A protein surface that mixes charged side chains, nonpolar patches and exposed backbone poses a chemical problem: a binder must cover the nonpolar parts without stranding polar groups away from water. The site considered here, on bacterial holo-[acyl-carrier-protein] synthase, presented such a mixture across several helices and a loop, and the binder was a nanobody.

Target sequence: MAVIGVGIDVCDLDRFAASMERTPGLRDRLFTPAEAARPLASLAARFAAKEALAKALGAPAGLAWHDAEVFSEESGRPRFDLRGTVRARADQLGVVHVHVSLSHDAGIASAVVVLES

Starting nanobody: QVQLQESGGGLVQAGGSLRLSCAASGNINSITAMGWYRQAPGKEREFVASITSKGNTLYADSVKGRFTISRDNAKNTVYLQMNSLKPEDTAVYYCAVFVRLNPRSPFELPYWGQGTQVTVSS

Predicted structure:
């Protein structure tokens, strides 16, 4: 097995909140119905996670927001469910395992993604 | 602000071929990729294939090796050559364009055409 890609992203909570307020419907455009009900800080972390995932995949054009869903295991551990365009890109690169970690503190949400073969 | 015109659907026997085309017009400057989704009766819309303005392609596993996507950048037109068609390929095929919301974000939103019916009989 080998590391195929790594991505990291940080998201300012106040700026994220302002963007959501400024653009009605943005929440539903970025997040699946399962994700969209979560609190703002959780959404900012998921936004950072999707950005980090896209960077790890090489930041190609044509990745749809809803094709990367973050869910939590019963333990609270975040996981990705990859579909459609994102699944197709991951398969193209030979990705077998997707690792994600989320954090938020000091007004910042952050995420790191590691892709393994 | 983007208008999509699909064509090329129809009825074909299993093992046959069809070629779909889709022309984009209007506010096309923000389009980074074009592609195709499909929706069979009672199923969710699923990704089929896409191609970027630079020619990079993605395919769903179910169509890989049978379908080929291509693009004419001068005409803002995408084509889907569908070979070795199976009854399972029967669906409404939707042209999709991918538009970047924020230049700093790599993720995009798809916008859909009205669709064209493809029916593959046994």
């Amino acid at each position: 097995m080998a590391v195929i890609g790594v991505g990291i992203d940080v998201c300012d909570l106040d700026r994220f909140a302002a963007s959501m307020e400024r653009t009605p419907g943005l929440r539903d455009r970025l997040f699946t119905p399962a994700e969209a009900a979560r609190p703002l800080a959780s959404l900012a972390a998921r936004f950072a996670a999707k950005e980090a995932l896209a960077k790890a995949l090489g930041a190609p054009a044509g990745l749809a927001w809803h094709d990367a869903e973050v869910f939590s295991e019963e333990s609270g551990r975040p996981r990705f469910d990859l579909r459609g365009t994102v699944r197709a890109r991951a398969d193209q690169l030979g990705v077998v395992h997707v690792h994600v970690s989320l954090s938020h503190d000091a007004g910042i949400a952050s995420a790191v993604v590691v892709l393994e073969s | 602000q983007v208008q999509l015109q699909e064509s090329g659907g129809g009825l074909v026997q299993a093992g046959g071929s069809l070629r779909l085309s889709c022309a984009a017009s209007g506010n096309i400057n923000s389009i980074t990729a074009m592609g195709w989704y499909r929706q069979a009766p009672g199923k969710e819309r699923e990704f089929v294939a896409s191609i970027t303005s630079k020619g990079n392609t993605l395919y769903a596993d179910s169509v890989k090796g049978r379908f080929t996507i291509s693009r004419d950048n001068a005409k803002n037109t995408v084509y889907l050559q569908m070979n070795s068609l199976k009854p399972e390929d029967t669906a409404v095929y939707y042209c999709a364009v991918f538009v970047r919301l924020n230049p700093r974000s790599p993720f995009e939103l798809p916008y859909w055409g009205q669709g064209t019916q493809v029916t593959v009989s046994s």

All structures and changes in binding described here were predicted, not measured. Residues are numbered sequentially along each chain, without an antibody numbering scheme.

At the start, the nanobody's third hypervariable loop, CDR3, supplied most of the interface. Its Phe107 lay among target residues including Lys50, Ala54, Leu63 and Trp65, and its Glu108 paired backbone to backbone with target Leu63 and Trp65. Framework Phe47 and the CDR2 residues Thr57 and Leu58 met the target helix bearing Thr85, Ala88, Arg89 and Gln92. Each variant was made from, and compared with, the best design so far, called the working design.

The Tyr111→Trp variant's predicted affinity for the target was maintained. The CDR3 tyrosine had only grazed target Arg29, and the larger indole found no lasting partner, so there was apparently little to gain or lose. Tyr111 was retained.

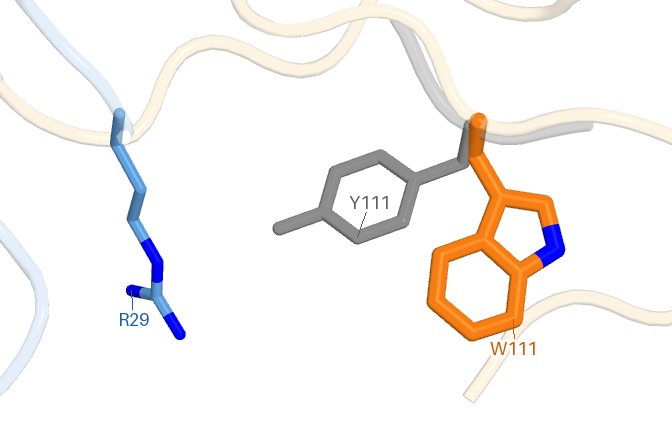
Tyr111→Trp near target Arg29, with the old side chain in gray, the new one in orange and the target in blue. In every panel, a dashed line is a polar contact in that particular model; the description keeps to bonds found in a majority of the models.

Per the model, Ser105→Leu probably enhanced recognition of the target. In CDR3, the serine had hydrogen-bonded to target Glu51, whereas leucine lay against target Phe47 and Trp65. Burying a branched hydrocarbon beside aromatic rings plausibly repaid the loss of a hydrogen bond for which water could compete. Leu105 entered the working design.

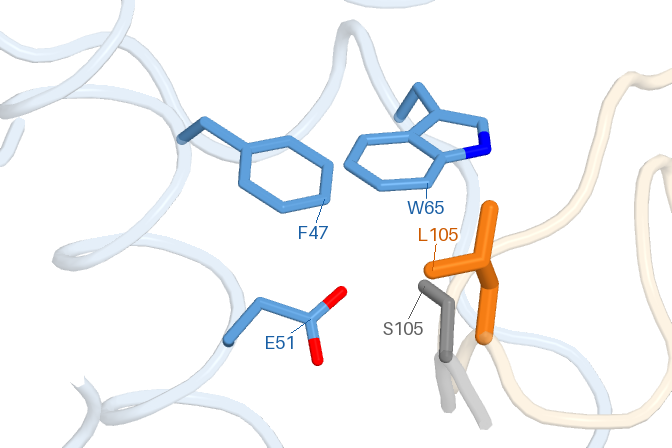
Ser105→Leu with target Phe47, Glu51 and Trp65.

For the Leu58→Tyr variant, the prediction was much weaker binding. The CDR2 leucine had rested on target Ala88 and Arg89; tyrosine kept both and reached Gln92 as well. However, binder Phe47 lost contact with target Ala88, and binder Asp61 approached the like-charged target Asp91. The longer ring may have disturbed the seating of this whole face, and Leu58 was kept.

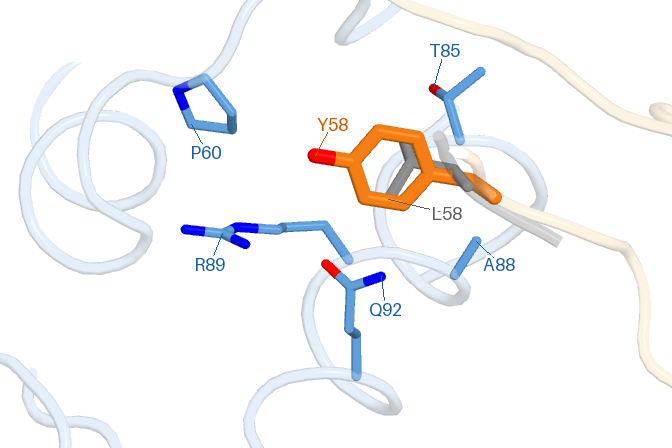
Leu58→Tyr with target Pro60, Thr85, Ala88, Arg89 and Gln92.

The Ala33→Arg variant's computed affinity decreased sharply. This CDR1 alanine had lain just within reach of target Gly62, and with arginine the nanobody could no longer be placed reliably on the target. There may have been no room for a long, charged side chain so near the target loop. Ala33 stayed.

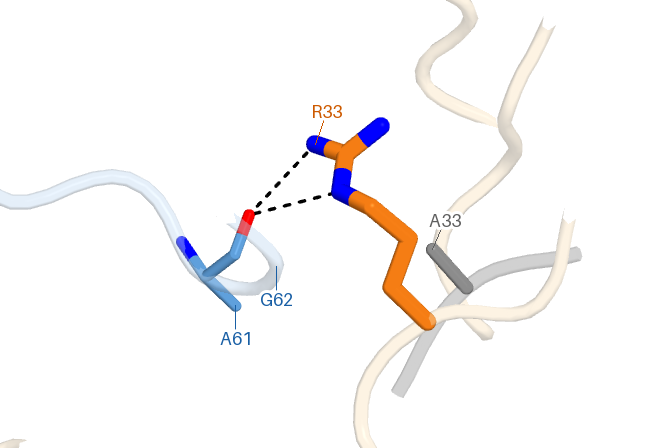
Ala33→Arg with target Ala61 and Gly62.

According to the model, Tyr59→Val probably left recognition intact, and it was not adopted. Either residue at this CDR2 position merely brushed target Ala88. Binder Asp61 again approached target Asp91, this time without a net penalty, which suggested that this repulsion alone did not account for the Leu58→Tyr result.

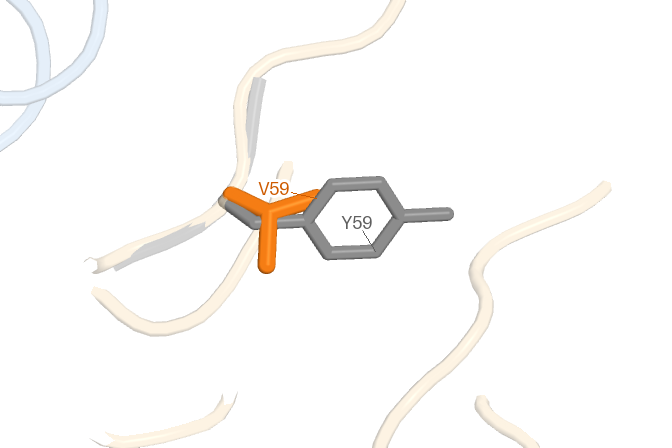
Tyr59→Val, with no target residue close enough to be drawn.

The Ala33→Gln/Tyr59→Lys variant was expected to bind far more weakly and was set aside. The original residues had made only glancing contacts, with target Gly62 and Ala88 respectively, and the variant had no dependable bound structure. The earlier single substitutions cast suspicion on enlarging position 33, although a contribution from the new lysine could not be excluded.

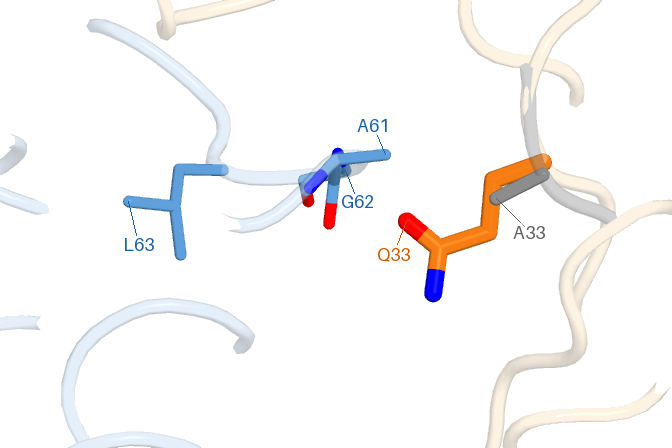
Ala33→Gln with target Ala61, Gly62 and Leu63.

The Pro106→Phe variant's modelled affinity increased. The CDR3 proline had touched target Glu51 and Ala54; phenylalanine extended this coverage to Lys55 and Ala59 and formed a backbone hydrogen bond to Glu51. Proline has no amide hydrogen, so replacing it supplied a donor as well as a broader nonpolar surface, and either could have helped. Phe106 joined Leu105 in the working design.

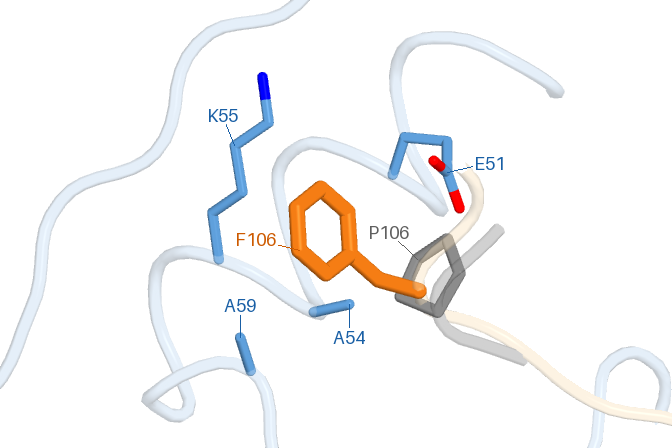
Pro106→Phe with target Glu51, Ala54, Lys55 and Ala59.

Per the model, Thr57→Asn/Phe98→Ala probably impaired recognition severely. Asparagine preserved the backbone hydrogen bond from CDR2 to target Gln92. In CDR3, however, the phenylalanine had spanned target Gly62 and Thr85, and alanine scarcely reached Gly62. Loss of the ring was the likelier cause, though neither substitution was tested alone. Both were discarded.

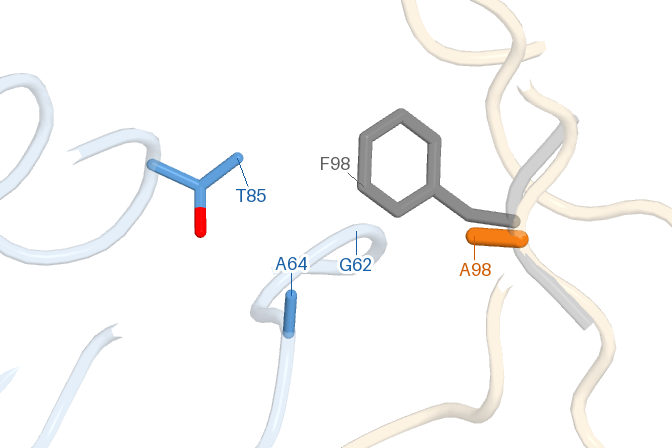
Phe98→Ala with target Gly62, Ala64 and Thr85.

For Phe106→His/Phe107→Glu, the calculation pointed to much poorer binding. The two rings had covered the target from Lys50 and Ala54 across to Leu63 and Trp65, and without them no trustworthy arrangement of the complex emerged. Removing water from a carboxylate is costly, especially beside another acid such as target Glu51, so Glu107 was a plausible cause, though histidine may have contributed. The working design was unchanged.

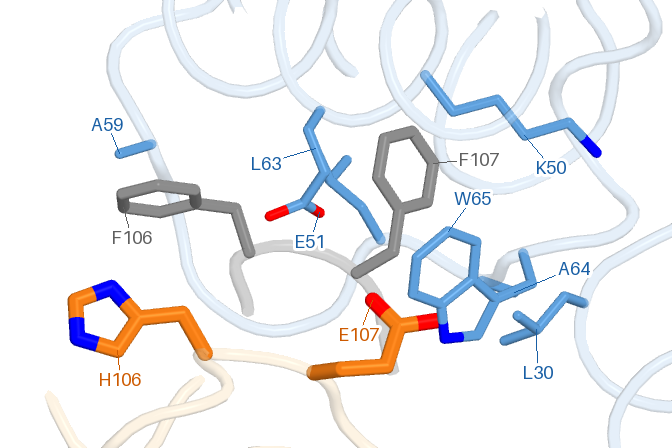
Phe106→His/Phe107→Glu laid onto the earlier design's pose, with target residues including Lys50, Glu51, Leu63 and Trp65.

The Arg104→Lys variant's predicted affinity was essentially unchanged. Both CDR3 side chains carried a positive charge and made only marginal contact with target Glu51, consistent with a conservative exchange at the edge of the interface. Arg104 remained.

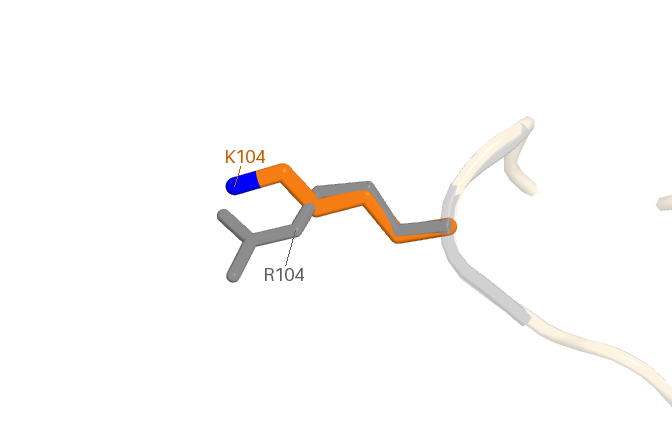
Arg104→Lys, with no target residue near enough to be shown.

In the model, Phe107→Leu probably preserved recognition. Leucine held on to target Lys50, Ala54, Leu63 and Trp65, gave up Ala64, Ala68 and Val86, and added a backbone hydrogen bond to Glu51. An aromatic ring thus appeared dispensable in this pocket when another nonpolar group took its place. With no clear gain, the working design kept Phe107.

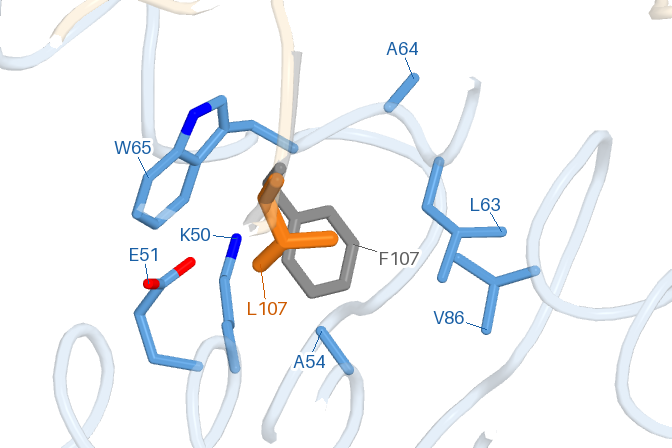
Phe107→Leu with target residues including Lys50, Glu51, Ala54, Leu63 and Trp65.

The Leu58→Trp variant was predicted to bind much less well and was rejected. Where leucine had contacted both Ala88 and Arg89 of the target, tryptophan met only Arg89. Two aromatic replacements had now fared badly, suggesting that this helix face suited a more compact aliphatic group.

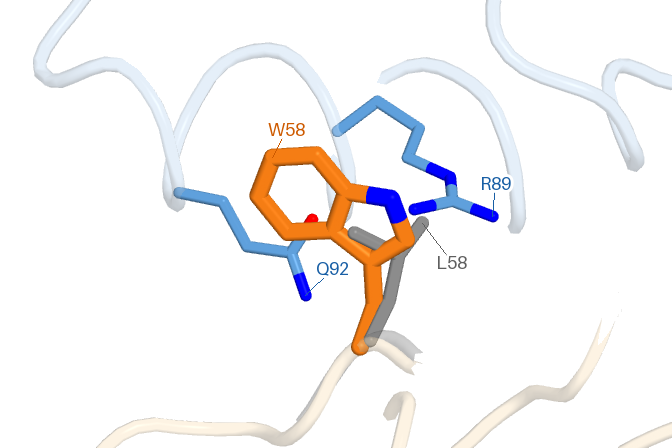
Leu58→Trp with target Arg89 and Gln92, the old binder laid onto the new pose.

The Tyr59→His variant's computed affinity was maintained. Histidine, like tyrosine and valine, only skimmed target Ala88, so this side chain seemed to matter far less than its neighbour at position 58. Tyr59 was left in place.

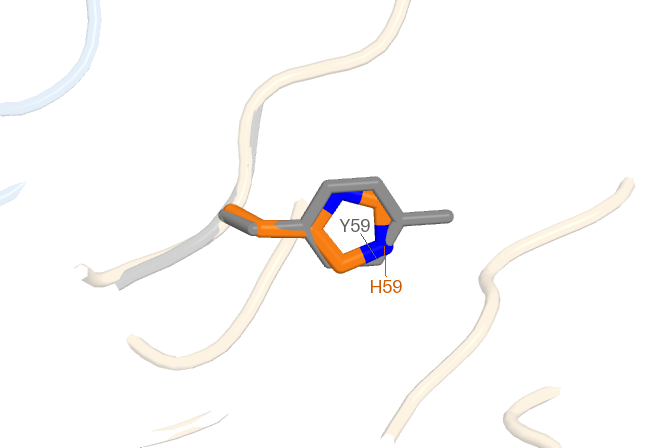
Tyr59→His, with no target residue within drawing range.

Per the model, Leu105→Val/Phe107→Trp probably impaired recognition. Valine retained the leucine's contacts with target Phe47, Glu51 and Trp65. Tryptophan kept the phenylalanine's packing partners, added target Leu53, and hydrogen-bonded to Glu51 and the backbone of Lys50, while binder Phe106 ceased to pack against Glu51. These largely favorable-looking contacts did not explain the decline. Crowding by the indole or looser packing by valine was possible, and neither substitution was kept.

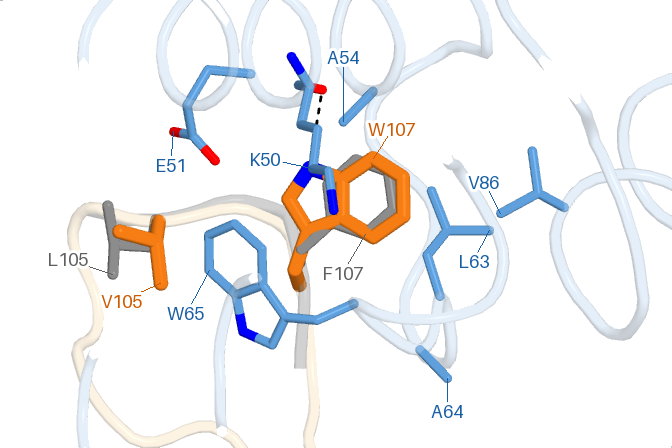
Leu105→Val/Phe107→Trp with target residues including Lys50, Glu51, Leu63 and Trp65.

For Leu109→Thr, the expectation was about the same binding. The CDR3 leucine had lain against target Arg29 and Trp65, whereas threonine reached only Arg29, and binder Phe107 lost its backbone hydrogen bond to Trp65. Those interactions apparently contributed little on balance. Leu109 was retained.

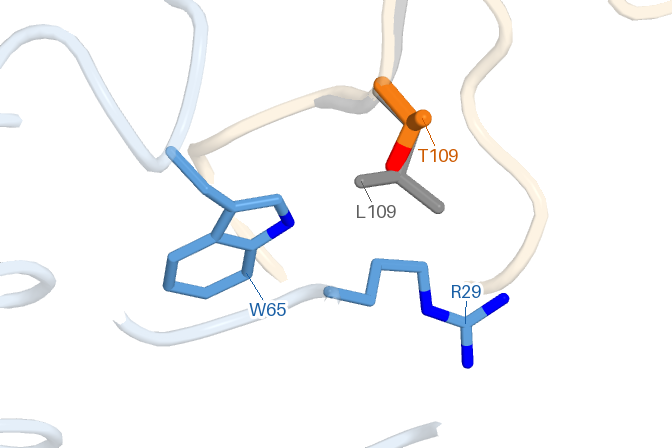
Leu109→Thr with target Arg29 and Trp65.

The Phe98→Met/Leu101→Pro variant's modelled affinity decreased. Methionine kept target Gly62 but exchanged Thr85 for Ala64, which binder Pro110 no longer contacted. Proline lost the leucine's faint contact with target Leu26. Either removing the flat ring or constraining the CDR3 backbone could have been responsible, and the pair was dropped.

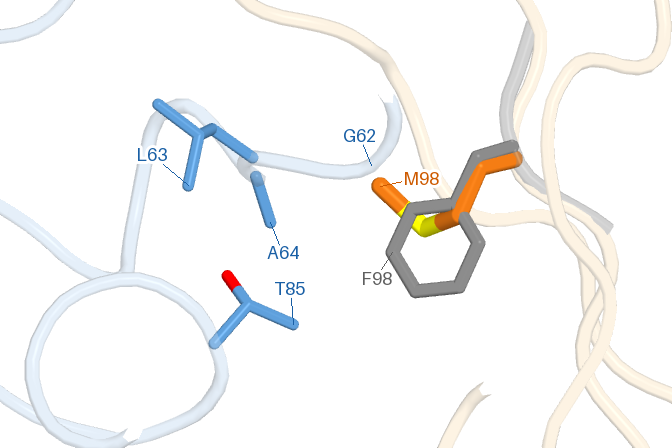
Phe98→Met with target Gly62, Leu63, Ala64 and Thr85.

According to the model, Phe107→Met/Glu108→Ala probably enhanced recognition. Methionine covered less of the pocket than phenylalanine, but kept target Lys50, Ala54, Leu63 and Trp65, and its backbone hydrogen-bonded to Glu51 instead of Trp65. Alanine gave up the glutamate's contact with target Ala61 and its hydrogen bond to the Gly62 backbone, yet preserved the main-chain pairing with Leu63 and Trp65. Binder Leu101 also settled against target Leu26, although Leu105 and Phe106 each lost some packing. The flexible thioether may have fitted more comfortably, or removing the carboxylate may have lowered the cost of shedding water; the two effects were not separated. Both substitutions entered the working design.

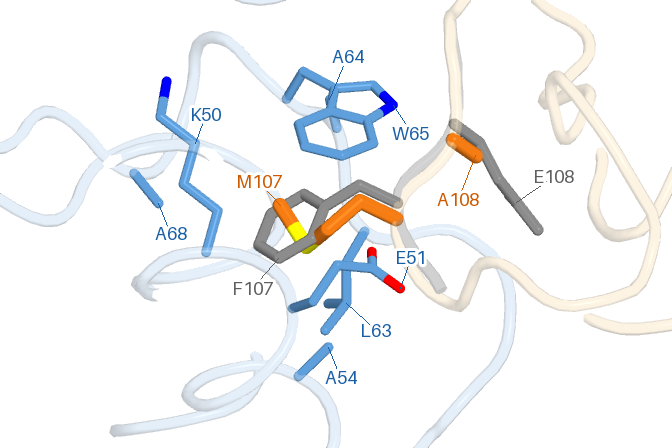
Phe107→Met/Glu108→Ala with target residues including Lys50, Glu51, Ala54, Leu63 and Trp65.

The Leu101→Met variant was predicted to bind about as well as the working design. The longer CDR3 side chain kept target Leu26 and also reached Leu30, but the added contact may have been offset by the cost of immobilizing a more flexible chain. Leu101 stayed.

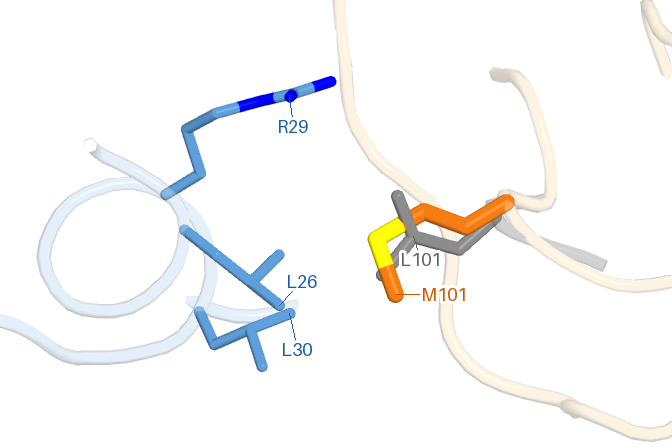
Leu101→Met with target Leu26, Arg29 and Leu30.

The Thr52→Ile/Met107→Asp variant's predicted affinity fell steeply. In CDR2, isoleucine contacted target Ala61 just as threonine had. Aspartate, however, abandoned the methionine's pocket and hydrogen-bonded to the backbone of target Gly62 and Leu63. Binder Leu105 shifted away from target Phe47, and binder Phe106 lost its hydrogen bond to Glu51. As with the earlier glutamate, an acid at position 107 seemed the likelier cause, though neither had been introduced alone. The variant was not kept.

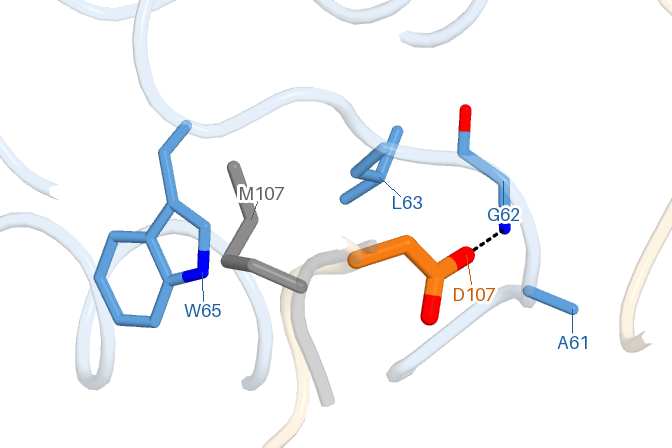
Met107→Asp with target Ala61, Gly62, Leu63 and Trp65, the old binder laid onto the new pose.

The best design overall carried Ser105→Leu/Pro106→Phe/Phe107→Met/Glu108→Ala. It was predicted to bind far better than the starting nanobody, and its interface was modelled with confidence.

Final nanobody: QVQLQESGGGLVQAGGSLRLSCAASGNINSITAMGWYRQAPGKEREFVASITSKGNTLYADSVKGRFTISRDNAKNTVYLQMNSLKPEDTAVYYCAVFVRLNPRLFMALPYWGQGTQVTVSS

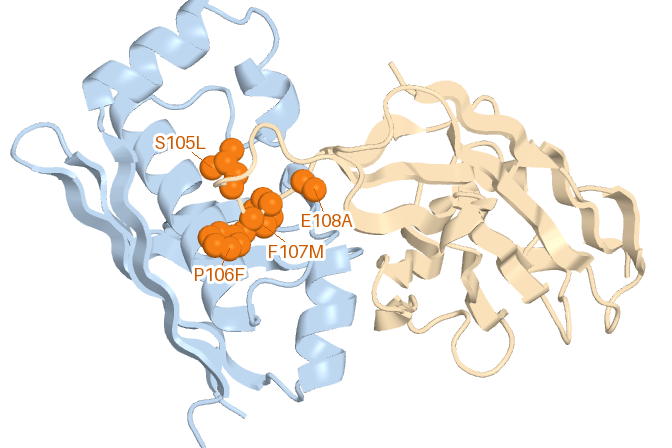
The final complex, with the target in pale blue, the binder in pale orange and the side chains that differ from the start as orange spheres.

For this target, the predictions favored a nonpolar CDR3 segment that made its hydrogen bonds through the backbone. That meant leucine at binder position 105 against target Phe47, phenylalanine at 106 across target Glu51, Lys55 and Ala59, and a moderately sized hydrophobic residue at 107 among target Lys50, Ala54, Leu63 and Trp65. Phenylalanine and leucine served about equally there, and methionine did best in combination with alanine at 108, which sufficed for main-chain pairing with the target.

Around this core, the predictions favored keeping the binder's aromatic Phe98, compact Leu58 and small Ala33, while positions 59, 101, 104, 109 and 111 tolerated the single substitutions tried without benefiting. They disfavored aromatic rings at 58 and long side chains at 33 and, on the less direct evidence of paired substitutions, an acid at 107, valine at 105 together with tryptophan at 107, or loss of the ring at 98. Size and polarity suited to each position were a better guide to predicted binding than added contacts.